Mutating a minibinder against a Cellulomonas KTSC domain protein

The target is a KTSC domain-containing protein from Cellulomonas.

Target sequence: MFRTSAALRPRTARHDAASGTLTVRLTSVSGSSWADYEYRDVPVDVATRVTTAGVRLRAALLEHVVDRYAVRRCGTPRWVEPVDIGRG

Starting binder: SEEEEDDAYAREVLDEVERAPGDPDVIYQLAQVIIGDLAIYRKFRGRIQAVMRRVSLAAFRREADAIFRNNPEMTRRAEAIIADLAAGR

All structures and changes in binding described here are computed, not measured.

1. D25→K/I40→E. On binder helix 2, D25 forms salt bridges with the target's R14 and R25, while I40 on helix 3 rests against target V55. The mutant is a far poorer predicted binder, so the starting design remains the baseline. The model cannot place it reliably on the target. Lysine probably repels the arginines, and glutamate puts charge against a hydrophobic valine, but either could be responsible.

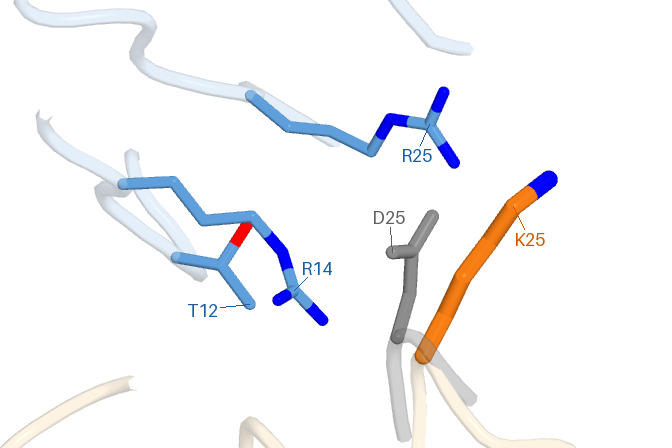
D25→K near target T12, R14 and R25, with the old side chain gray, the new one orange and target residues blue. These views use one predicted model apiece and draw its polar contacts as dashes; the discussion ignores those that don't recur across predictions.

2. E12→N/Q32→F. Binder E12, on helix 1, pairs with target R9, and Q32, on helix 2, hydrogen bonds to the backbone of target G54. This combination ranks far lower, with no dependable binding geometry. Asparagine lacks the charge for a salt bridge and the phenylalanine ring cannot replace the hydrogen bond, so both losses may matter.

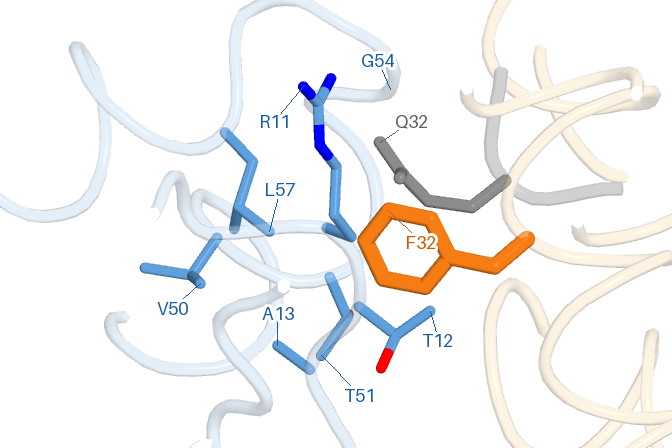
Q32→F, with target residues including A13, T51 and G54.

3. Y9→D/D25→V. Y9 on binder helix 1 lies against target V55, and binder D25 pairs with target R14 and R25. The calculation strongly disfavors the mutant and finds no convincing way to seat it. Giving up both aromatic packing and a well-paired charge is a plausible cause.

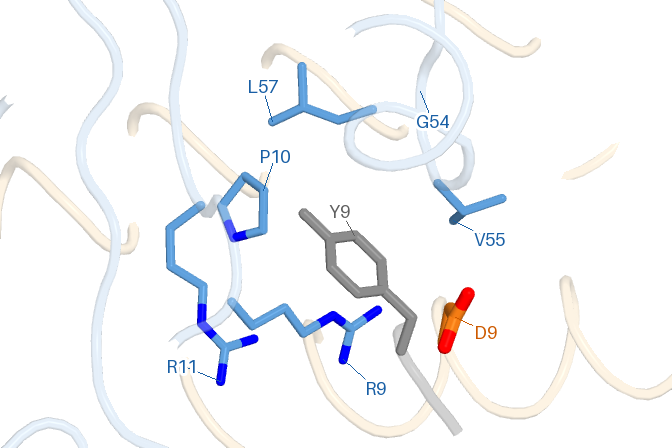
Y9→D, with target residues including R9, R11 and V55.

4. V33→T. V33 on binder helix 2 only grazes the target's loop residues G54 and V55. The mutation is predicted to boost binding and joins the baseline. Threonine touches the loop just as lightly, so the contacts do not explain the gain. A similarly sized but more polar residue may be more comfortable beside the loop's backbone.

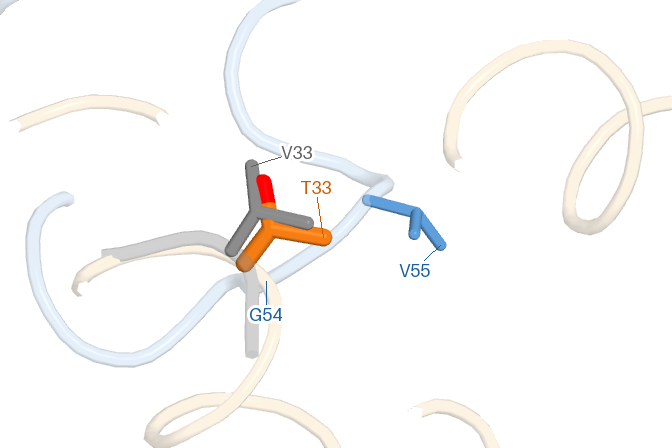
V33→T beside target G54 and V55.

5. A50→R/E63→Q. A50 on binder helix 3 has no lasting contact with the target, while E63 on helix 4 forms a salt bridge with target R14. The pair ranks higher, and both mutations are kept. Binder R50 gains no regular partner and Q63 merely brushes R14. Elsewhere, binder Y9 and E12 settle against target R11, with Y9 bonding to its backbone, while binder E16 loses its bridge to R11 and Q32 its bond to target G54. This rearrangement may help, but neither mutation can be credited alone.

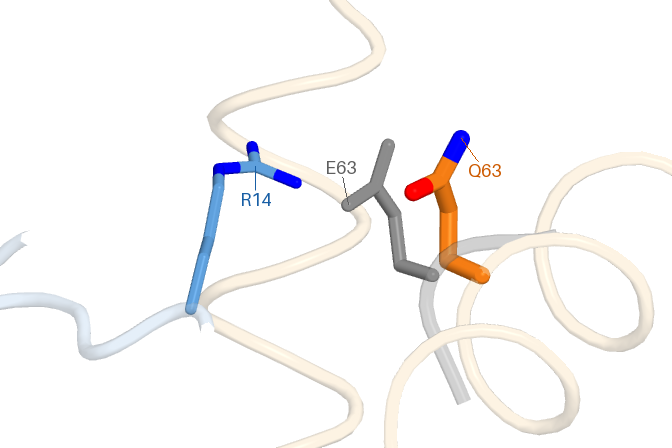
E63→Q beside target R14.

6. Q32→S/F68→L. Binder Q32 now hydrogen bonds to the backbone of target A13, and F68 on helix 4 leans on target T52. These mutations are predicted to diminish binding sharply, and the modelled complex is too uncertain to read. Both replacements are smaller and may fall short of their partners.

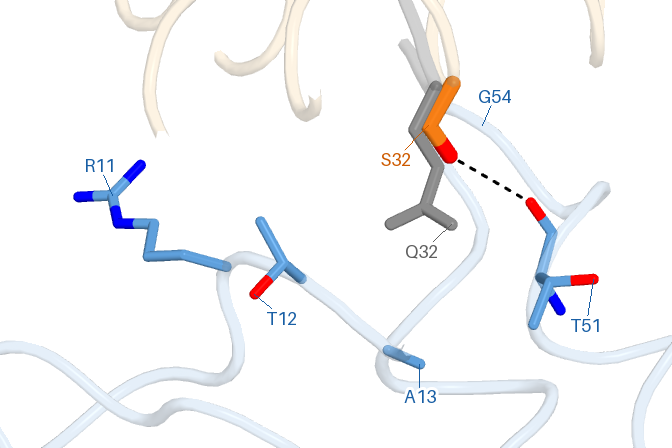
Q32→S, with target residues including T12, A13 and T51.

7. Y9→G/D37→I. Binder Y9 contacts target R11 and V55 and bonds to the R11 backbone. D37, in a binder loop, skims target G54 and V55. The mutant ranks far below the baseline and has no trustworthy placement. Glycine removes the whole side chain and tends to loosen helices, which could explain the drop, though isoleucine may contribute.

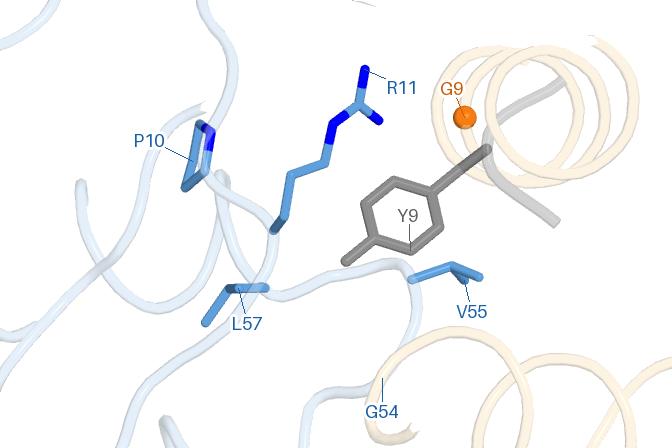
Y9→G, with target residues including P10, R11 and V55.

8. R19→K. R19 on binder helix 1 donates a hydrogen bond to the backbone of target S30. The lysine version is a poorer predicted binder. K19 hardly reaches S30, and packing is lost between binder Y9 and target R11 and between binder E12 and target V29. With the charge unchanged, arginine's longer reach and broader hydrogen-bonding group probably make the difference.

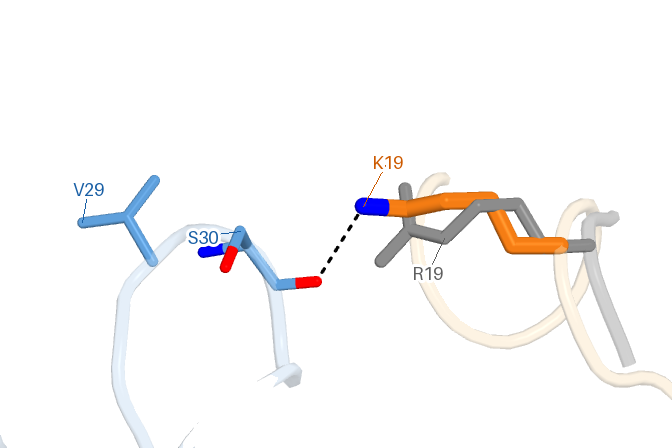
R19→K beside target V29 and S30.

9. D37→Y/I67→N. The binder's loop residue D37 has only glancing contact with target G54 and V55, as does I67 on helix 4 with target T51. The calculation heavily disfavors this pair. Y37 does lie against target V55 and R56, but N67 just grazes target A13 and T51, and binder Y9 and E12 lose their packing against target R11. The new ring may displace helix 1, or position 67 may need a hydrophobic residue.

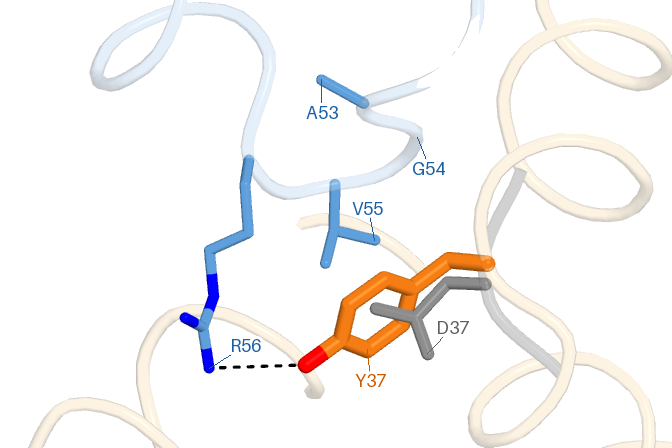
D37→Y beside target A53, G54, V55 and R56.

10. Y9→T/Y28→D. Binder Y9 spans target R11 and V55, while Y28 on helix 2 lies across target T12 and R14 and bonds to the A13 backbone. The result is a much poorer predicted binder. Binder T9 keeps only V55, and D28 retains T12 but trades the backbone bond for a salt bridge with R14. That bridge, and a restored one from binder E16 to target R11, apparently cannot make up for the missing tyrosines.

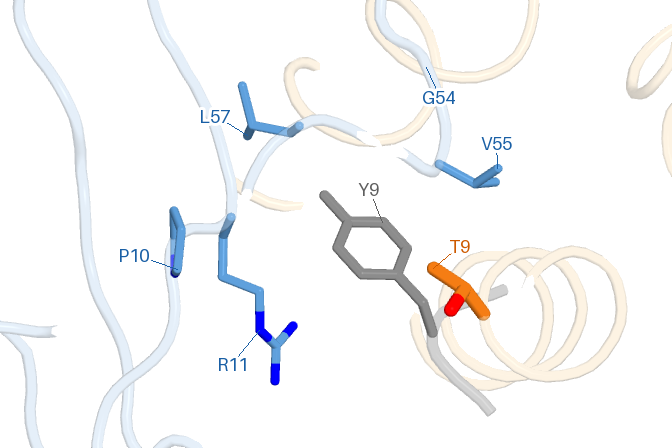
Y9→T, with target residues including R11, G54 and V55.

11. Y9→T. This time the binder's Y9, with its contacts to target R11 and V55, is changed alone. The mutant ranks far lower, so this mutation is costly even with binder Y28 intact. Threonine still meets V55 but loses the packing and backbone bond at R11, and binder E12 also loses packing there. It is probably too short to fill the space the ring occupies.

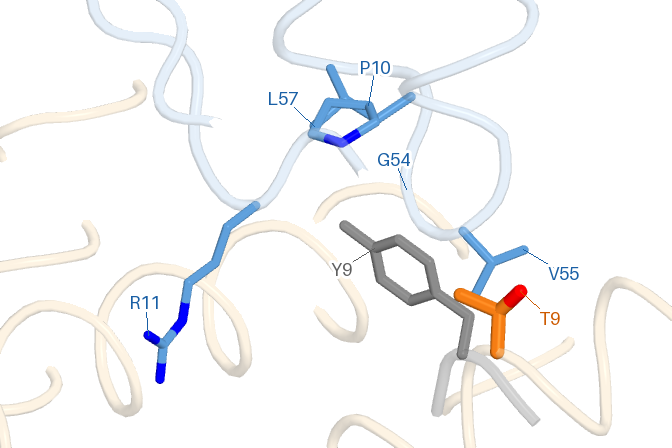
Y9→T alone, near target P10, R11, G54, V55 and L57.

12. Q32→S. Binder Q32, which bonds to the backbone of target A13, is replaced with binder F68 left in place. The single mutation is predicted to diminish binding greatly. Serine makes only faint contact with target T51 and G54, and binder R19 loses its bond to target S30. Polarity alone seems insufficient here without the length to reach the target's backbone.

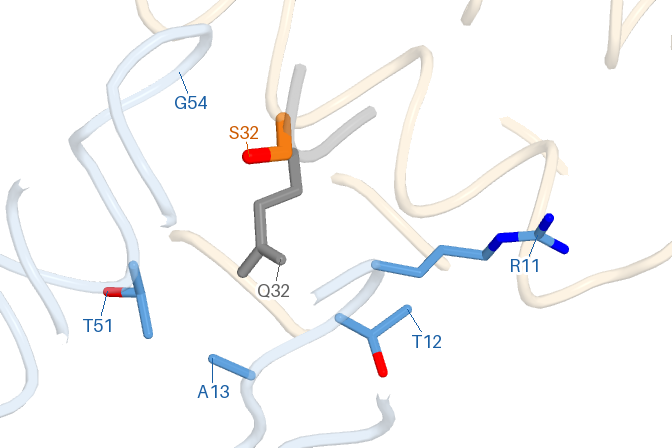
Q32→S alone, near target R11, T12, A13, T51 and G54.

13. T33→H. T33 on binder helix 2 sits lightly against target G54 and V55. Histidine is disfavored by the calculation, even though it bonds to the backbones of target R11 and G54 and presses on G54, V55 and L57. Meanwhile, binder Y9 shifts its backbone bond from target R11 to P10. The larger residue may crowd its neighbors or be costly to bury, a reminder that added contacts need not improve a design.

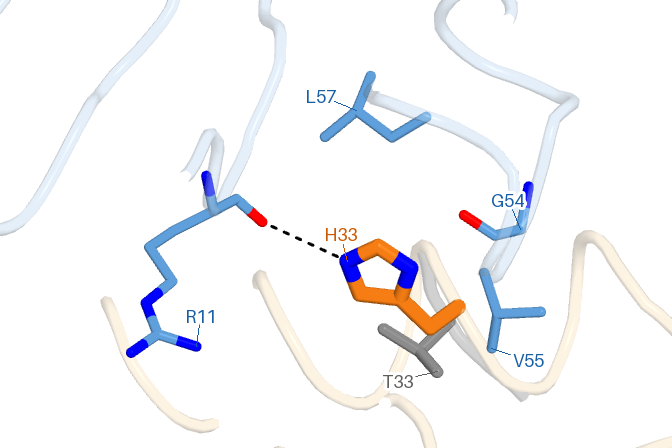
T33→H among target R11, G54, V55 and L57.

14. Q29→W/Q49→R. Q29 on binder helix 2 rests on target R11 and T12, while Q49 on helix 3 has no persistent target partner. This mutant is a better predicted binder and becomes the baseline. W29 keeps the packing and bonds to the R11 backbone, as binder Q32 now does too, while binder Y9 lets go of R11. Binder Y28 adds contact with target A13. Since binder R49 still has no partner, tryptophan is the likelier cause, though the two are not separated here.

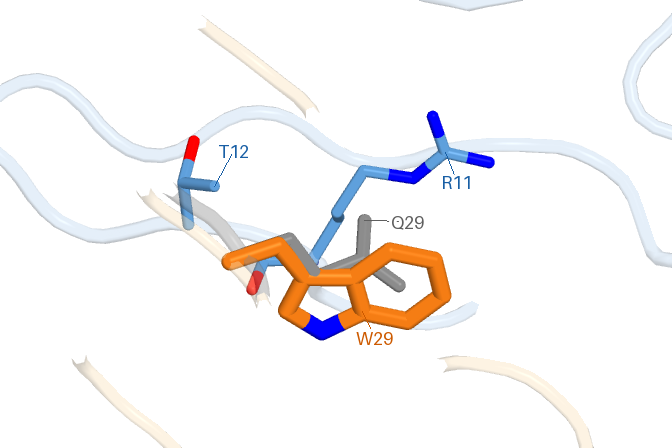
Q29→W beside target R11 and T12.

15. W29→N. Binder W29 covers target R11 and T12 and hydrogen bonds to the R11 backbone. The asparagine mutant ranks lower. It still touches both residues, but neither it nor binder Q32 bonds to that backbone. This supports a role for tryptophan, whose broad ring may hold its hydrogen-bond donor in a useful position.

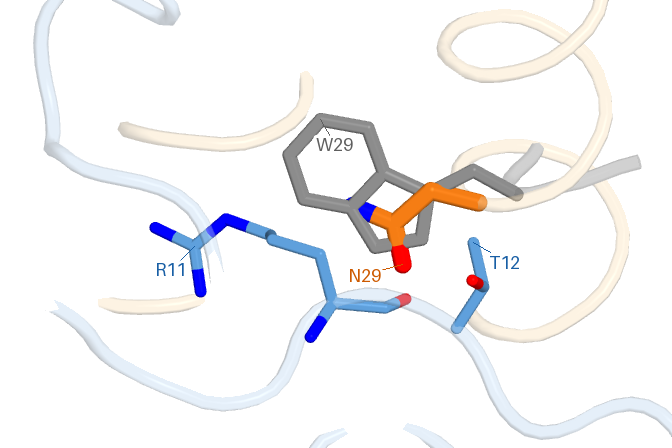
W29→N beside target R11 and T12.

16. G36→T. G36 on binder helix 2 lies just within reach of target T52, A53 and G54. The mutation is strongly disfavored by the calculation. Threonine gains contact with T52 and a bond to the G54 backbone, but binder D6, Y28 and Q32 lose interactions with target R56, A13 and R11, respectively. A branched side chain in this tight spot probably wedges the surfaces apart.

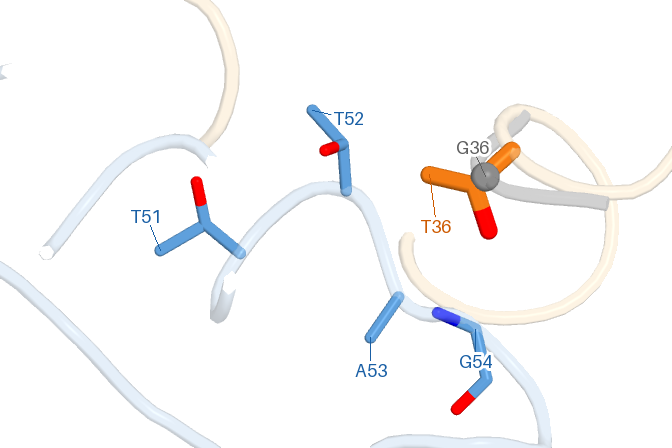
G36→T beside target T51, T52, A53 and G54.

The best design overall is mutant 14, which carries Q29→W/V33→T/Q49→R/A50→R/E63→Q. It ranks far above the start, and its interface is modelled with confidence.

Final binder: SEEEEDDAYAREVLDEVERAPGDPDVIYWLAQTIIGDLAIYRKFRGRIRRVMRRVSLAAFRRQADAIFRNNPEMTRRAEAIIADLAAGR

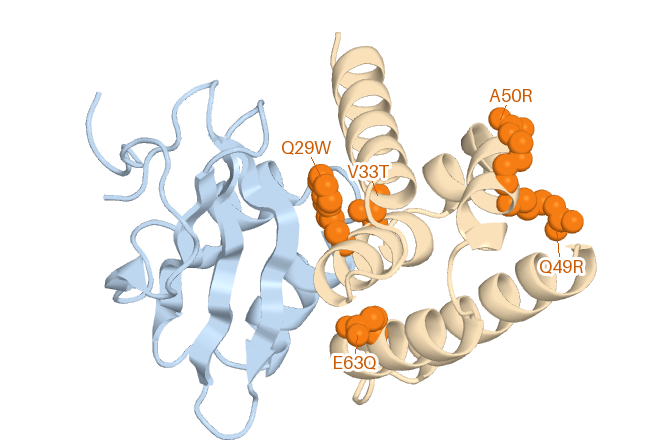
The final complex, with the target pale blue, the binder pale orange and side chains that differ from the start as orange spheres.

The predictions favor a binder that packs along the target's R11 to R14 strand and hydrogen bonds to its backbone. Binder helix 2 does this with the aromatic Y28 and W29 and the long, polar Q32. Acidic binder residues meet the surrounding target arginines: E2 and D6 at R56, E12 at R9, E16 at R11, and D25 at R14 and R25. Binder Y9 and I40 give target V55 hydrophobic cover, as I67, F68 and M74 do for target T51 and T52.

Single mutations give the clearest support for the binder's Y9, R19, W29 and Q32, where shorter replacements all rank lower. The calculation also prefers small residues facing the target's G54 loop, with threonine over histidine at binder position 33 and glycine over threonine at 36. It disfavors added bulk at those two sites even when that bulk brings new hydrogen bonds.